The target is an SRPBCC family protein from Bacteroidota. Its site combines loops rich in proline and methionine with a largely hydrophobic helical stretch, bordered by a few positively charged side chains.

Target sequence: MNNVNLRTEKGVTIITSEVEINASREKVWKVLSLIGEIEKFHPLVKKSEAISHIKSGLGAKRHCELLPMGQMEEEVVEWREGKSFVLEVVGGKMLPPYRFMKGRIDLVELDEKTKVTFLFSYQLKYGILGRMMNALVIRPQFKKAPPKYVNGLKEYVETLNN

The starting minibinder, 89 residues long: SDDLIRLIERIARKVIRRFGLSDDQRRRIEREVRLFVRGLEADDDDDDDDDDDDIQDILEFLYFLFRQVFFPEGDEERAEELLEFIASQ

Computed backbone of the complex, before any changes:
């Protein structure tokens, strides 16, 4: 069972989930680095594809169709090979009105396992209205996604070992 | 604005009629819509040139509000039906 850490301060919400995967950092990174292939492991992504010429690294972009509905386009804005990256949402449909939404992945190798940390952060538009909608509606729904990300990744990567 | 508030209230009535709510769900959605309108009125937005963006943002918030009240467990089929209904308004 992984822990979910959730904080909201000054309108910014941060949701963190992590998991230990029984695989080398290199193997986990190989799966994560092809950013357009997230549908292979994330149960809330119906379909995904790279929409840039590069499929990895700074400036790579992907399009995701989400369950139950919605679309998200993301661009890599930070990339540290084998260690971490940050994706920022740059477009989409049926997403809550947002100032920013970002996802960060960090990998740390521990005794032939890999600890993967996923940090999702966002802030909504409209000041007081946005903070009310976040607390009542958006945050309760969004907190469910990061644990599914890291658990889906673990299951997928560990299946590949066989 | 008053026109946006009237639109929100009209959409809320149409959703309540369409989706066959329990009395508890209906009372909850009516309460949540009043809170939503109050929050919207507290917004100090002087920019009239963004009416289309504001409308779309408001509809997106309304979708998430209704979805949580009607389908708190994330019923994907009913959520899709709700979205399509709101989008058609």
């Amino acid at each position: 069972m992984n822990n979910v850490n959730l904080r909201t301060e000054k309108g910014v919400t941060i949701i963190t989930s992590e998991v230990e995967i029984n695989a080398s950092r290199e193997k986990v990174w190989k799966v994560l680095s092809l950013i357009g292939e997230i549908e292979k492991f994330h149960p809330l992504v119906k379909k995904s594809e790279a929409i840039s010429h590069i499929k990895s690294g700074l400036g790579a972009k992907r399009h995701c169709e989400l369950l139950p509905m919605g679309q998200m386009e993301e661009e890599v804005v930070e990339w540290r090979e084998g260690k971490s990256f940050v994706l920022e949402v740059v477009g989409g449909k049926m997403l809550p009105p947002y100032r920013f939404m970002k996802g960060r992945i960090d990998l740390v190798e521990l005794d032939e396992k890999t600890k993967v940390t996923f940090l999702f952060s966002y802030q909504l538009k409209y000041g007081i209205l946005g903070r009310m909608m976040n607390a009542l509606v958006i945050r309760p729904q969004f907190k469910k996604a990061p644990p599914k990300y890291v658990n889906g990744l673990k299951e997928y990567v560990e299946t590949l070992n066989n | 604005s008053d026109d946006l508030i009237r639109l929100i209230e009209r959409i809320a009535r149409k959703v309540i009629r369409r989706f066959g709510l329990s009395d508890d769900q209906r009372r909850r959605i009516e309460r949540e819509v009043r809170l939503f309108v109050r929050g919207l009125e507290a917004d100090d937005d002087d920019d009239d040139d963004d009416d289309d963006d504001d409308i779309q943002d408001i509809l997106e918030f309304l979708y998430f509000l209704f979805r949580q009240v009607f389908f708190p467990e994330g019923d994907e089929e009913r959520a899709e039906e709700l979205l399509e209904f709101i989008a058609s308004q």

All structures here are computed, so every effect on binding is a prediction rather than a measurement.

The binder's third helix supplies most of the starting interface. Its D57 meets target K125 and Y126, its F61 lies among target P97, Y126, L129 and M133, and its F64 covers target M94 to P96. Helices 2 and 4 add flanking contacts. Each variant mutates the best binder so far, called the reference, and is judged against it.

The first variant combines D53S, D54N, I58L and A79Q. In the binder's acidic loop, D53 grazes target Y126 and D54 hydrogen-bonds to it. I58 in helix 3 brushes target L129, while A79 in helix 4 has no lasting partner. With these mutations, predicted binding weakens. No reliable pose emerges, so the cause cannot be traced to any one of them.

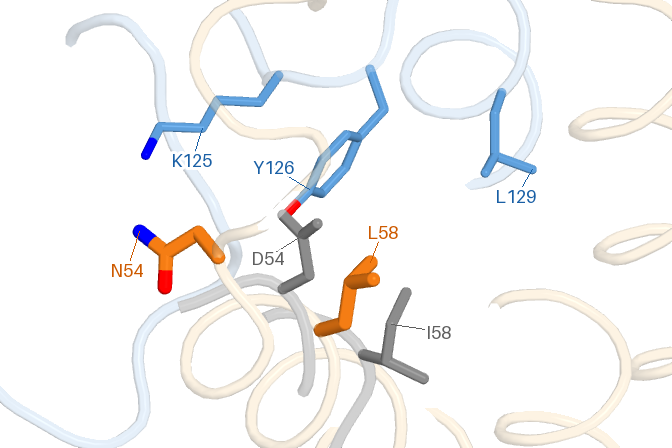
D54N and I58L beside target K125, Y126 and L129, with old side chains gray, new ones orange and target residues blue. The close-ups each come from a single predicted structure, whose polar contacts are dashed; the text goes by what most predictions agree on, which may be fewer bonds.

Next come D43A and E60T. D43 in helix 2 skims target Y126, and E60 in helix 3 rests on target P97. Predicted affinity increases greatly, and this variant becomes the reference. A43 lightly touches target Y126, I128 and L129, while T60 skims the target loop from M94 to P97. Such light contacts suggest that the benefit lies in removing negative charge from beside nonpolar surfaces, where a carboxylate loses water without gaining a partner. The two contributions cannot be separated.

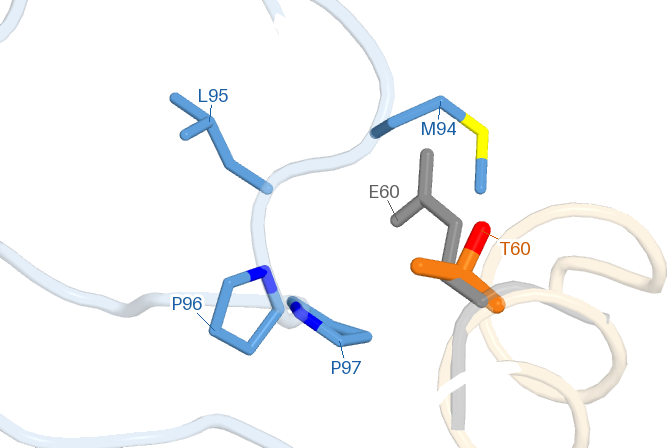
E60T beside target M94, L95, P96 and P97.

D57Y replaces the aspartate that forms a salt bridge with target K125, hydrogen-bonds to Y126 and lies against P97. Carrying it, the modelled complex appears far less stable than the reference, and no trustworthy pose is found. Tyrosine cannot keep the charge pair and may be too bulky here.

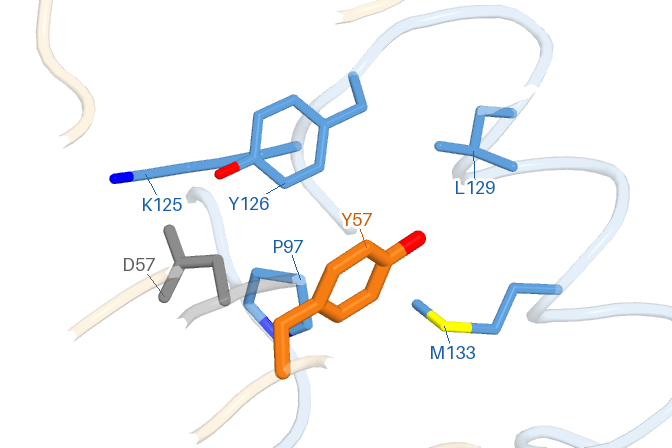
D57Y with target P97, K125 and Y126.

D57N and F61I pair a subtler change to that aspartate with removal of the ring lying among target P97, Y126, L129 and M133. With both in place, the binder is predicted to fall far short of the reference, and its placement is uncertain. The lost charge, the lost aromatic surface or both could be responsible.

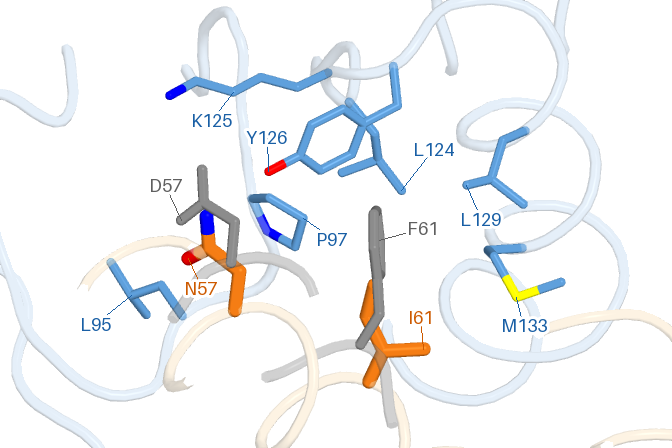
D57N and F61I with target P97, K125, Y126, L129 and M133.

A43P alters the helix 2 alanine that brushes target Y126, I128 and L129. It is expected to leave the complex about as stable, and is not kept. Proline retains only a glancing contact with target I128, suggesting that the alanine's own contacts matter little.

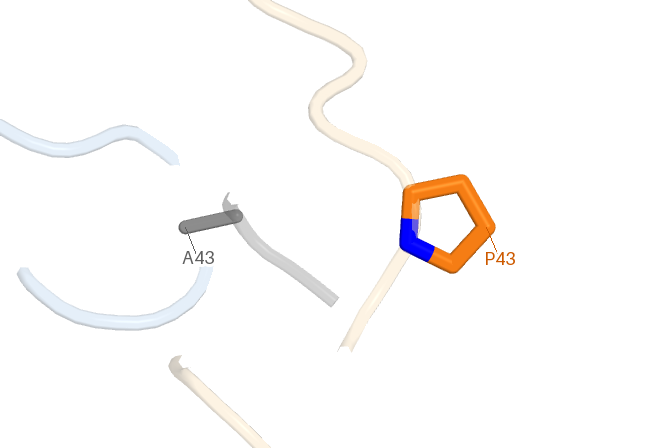
A43P, with the old binder laid onto the new pose.

D3E, D24E, R26E and Y63F arrive together. The first three positions, in helices 1 and 2, have no regular target contact, while Y63 in helix 3 leans on target M94. Introducing them keeps predicted affinity about level, and the reference stands. F63 shifts to target M69, and binder F64 gains packing, but binder Q68 loses its hydrogen bond to the target L136 backbone. Small gains and losses may cancel.

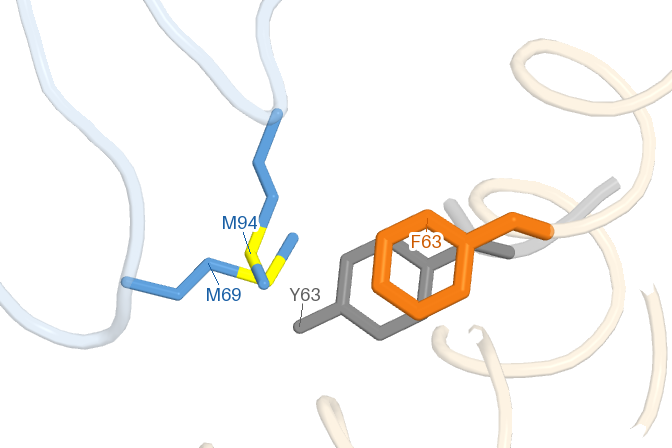
Y63F beside target M69 and M94.

F61W enlarges the ring that sits against target P97, Y126, L129 and M133. With tryptophan, computed binding weakens. The indole reaches target P96, L124, G130 and I138 but leaves Y126 and L129, and binder D57 loses its salt bridge to target K125. The larger ring probably fits only by disturbing useful interactions nearby.

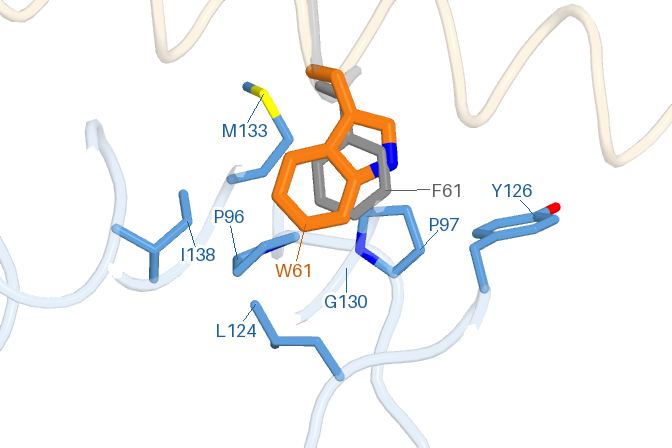
F61W among target P96, P97, L124, Y126, M133 and I138.

R67V shortens a helix 3 arginine that lies against target P68 and hydrogen-bonds to Q141. Predicted affinity decreases relative to the reference. Valine makes no lasting target contact, presumably because it lacks both the reach and the hydrogen-bond donors of arginine.

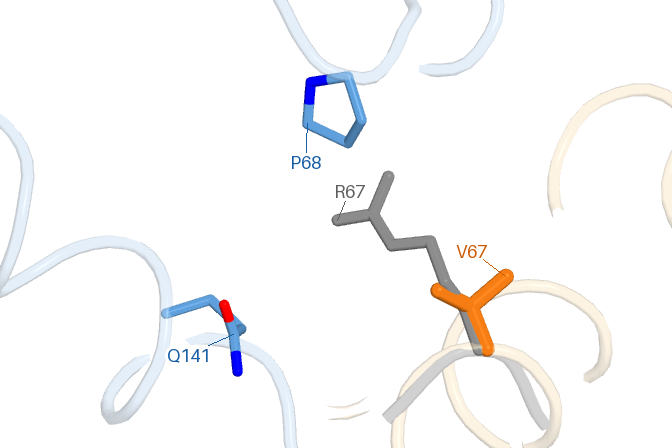
R67V with target P68 and Q141.

F61Y adds a hydroxyl to the ring contacting target P97, Y126, L129 and M133. The modelled complex appears more stable, and this variant becomes the reference. Tyrosine keeps those contacts and adds a hydrogen bond to the target K125 backbone, while binder D54 gains one to target Y126 and binder D52 loses one. Unlike tryptophan, tyrosine seems to preserve the fit while satisfying a polar backbone group.

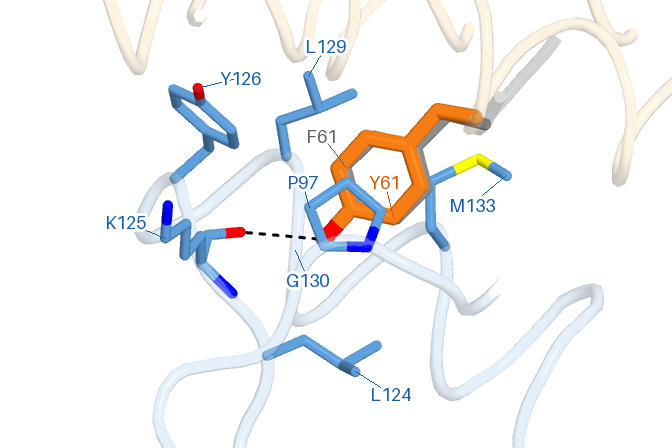
F61Y among target P97, K125, Y126, L129 and M133.

F36H and D57L change two contact regions. F36 in helix 2 rests on target L129 and M133, and D57 still pairs with target K125 and Y126. This binder is predicted to underperform the reference by a wide margin, with no dependable pose. Histidine may suit the hydrophobic patch poorly, but its effect is not isolated. Tyrosine, asparagine and leucine at binder position 57 all accompany large losses, which points to the aspartate's charge.

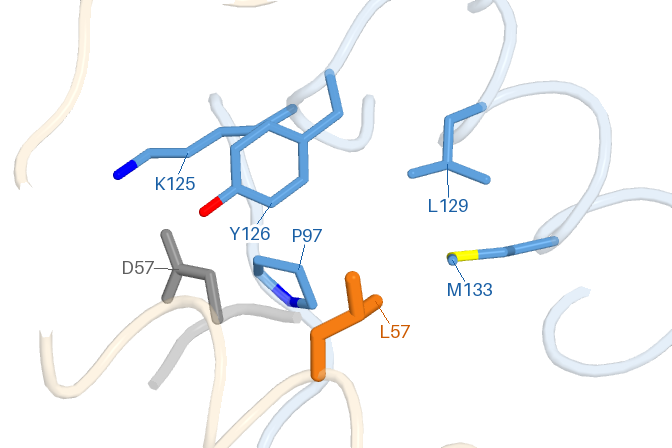
D57L with target P97, K125 and Y126.

Another variant combines G39A, Y63F, E76P and L83Y. G39 in helix 2 grazes target L129 and M132, and Y63 contacts target M94. In helix 4, E76 forms a salt bridge with target K46, and L83 touches target M69 and M94. The set is expected to strengthen the complex, and all four enter the reference.

A39 now sits against target L129 and M132, F63 spans target M69 and M94, and Y83 lies along target K93 and M94. P76 gives up the salt bridge and only brushes target P68. Fuller packing on both flanks is a plausible reason, though no single mutation can take the credit.

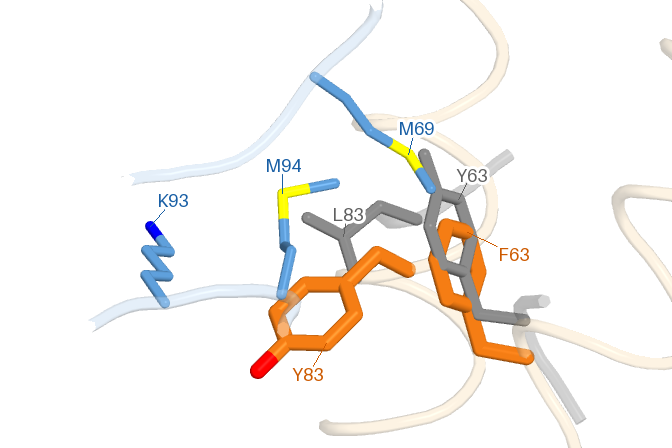
L83Y and Y63F beside target M69, K93 and M94.

L35I and D53N alter peripheral residues: L35 in helix 2 just reaches target M132, and loop residue D53 just reaches target Y126. Introducing them leaves predicted affinity much the same, so neither is kept. I35 still grazes target M132 and N53 has no steady partner, consistent with minor roles.

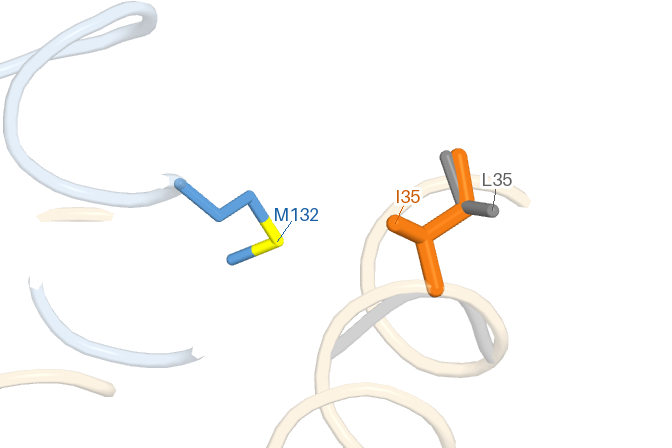
L35I beside target M132.

E80R and E84D both lie in helix 4, where E80 skims target K93 and M94 and E84 forms a salt bridge with that lysine. Predicted binding holds steady, and the reference stays. R80 settles against target M94, while the shorter D84 loses the bridge. Either that bridge contributes little or the new packing offsets its loss.

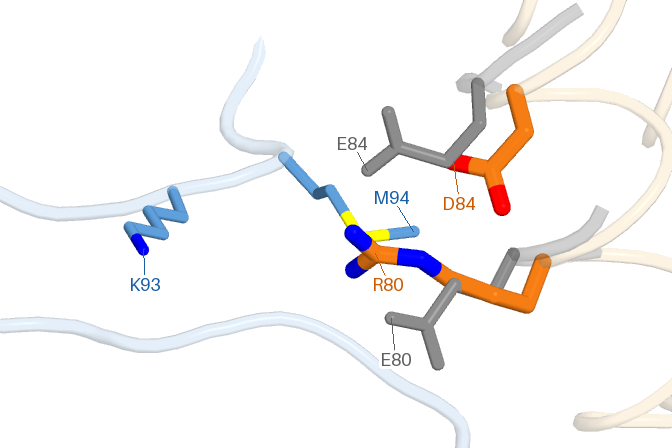
E80R and E84D with target K93 and M94.

L35W and E80F put aromatic rings where L35 lightly touches target M132 and E80 skims target K93 and M94. Computed affinity is maintained, and neither is carried forward. W35 rests on target M132 and F80 on target M94, but binder F36 and F64 lose contact with target M132 and M69, respectively. The added bulk seems merely to redistribute packing.

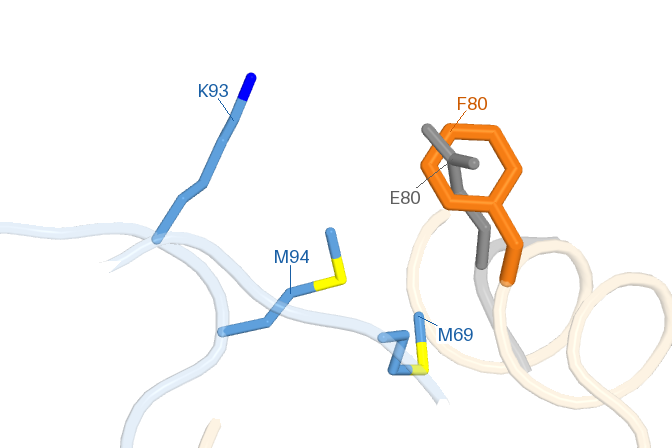
E80F with target M69, K93 and M94.

D48Q neutralizes a binder loop residue with no regular target contact. The modelled complex appears as stable as the reference, which is retained. Glutamine finds no partner either, so this charge probably matters little to the interface.

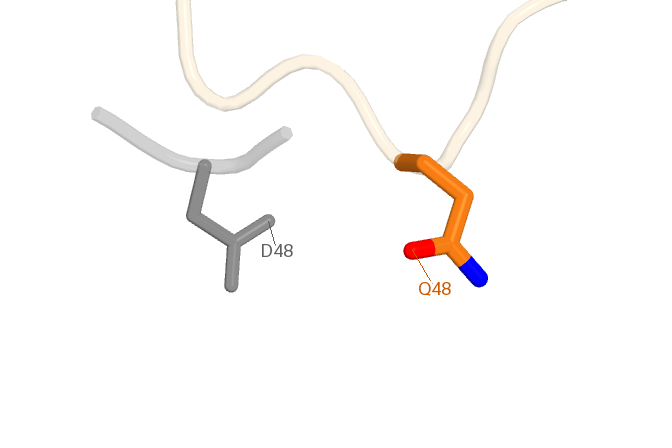
D48Q, with the old binder superimposed on the new pose.

F64H places a smaller, polar ring where phenylalanine contacts target M69, M94, L95, P96 and I138. With it in place, the binder is predicted to outbind the reference and replaces it. Histidine keeps the packing against target P96 and I138 and hydrogen-bonds to the M94 backbone, while binder E80 now rests on that methionine. Satisfying the loop's backbone apparently outweighs the lost hydrophobic contact.

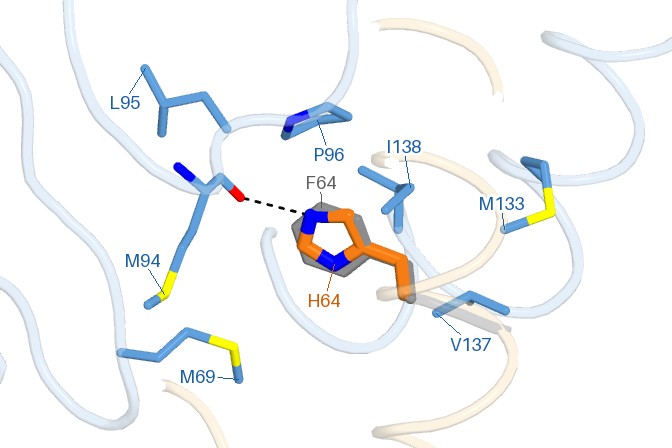
F64H among target M69, M94, L95, P96 and I138.

This variant is the best overall, with predicted binding far stronger than at the start. It carries G39A, D43A, E60T, F61Y, Y63F, F64H, E76P and L83Y.

Final sequence: SDDLIRLIERIARKVIRRFGLSDDQRRRIEREVRLFVRALEAADDDDDDDDDDDIQDILTYLFHLFRQVFFPEGDPERAEELYEFIASQ

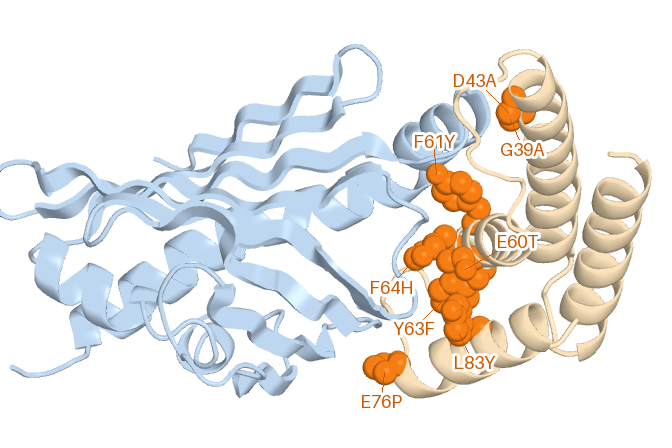
The whole final complex, with the target pale blue, the binder pale orange and side chains that differ from the start as orange spheres.

The predictions favor a binder whose third helix combines close packing with well-placed polar groups. They favor aspartate at 57 for target K125 and Y126, tyrosine at 61 and histidine at 64 as rings that both pack and hydrogen-bond to target backbone, and a long side chain such as arginine at 67. Around this core, binder F36 and A39 cover the hydrophobic patch at target L129, while binder F63 and Y83 cover the region of target M69 and M94. Small, uncharged residues at 43 and 60 also seem favored, though the evidence for these supporting positions comes mostly from combined mutations.

The predictions argue against replacing binder D57, enlarging position 61 to tryptophan or shortening 67 to valine. Extra bulk at peripheral positions 35 and 80 brings no predicted gain.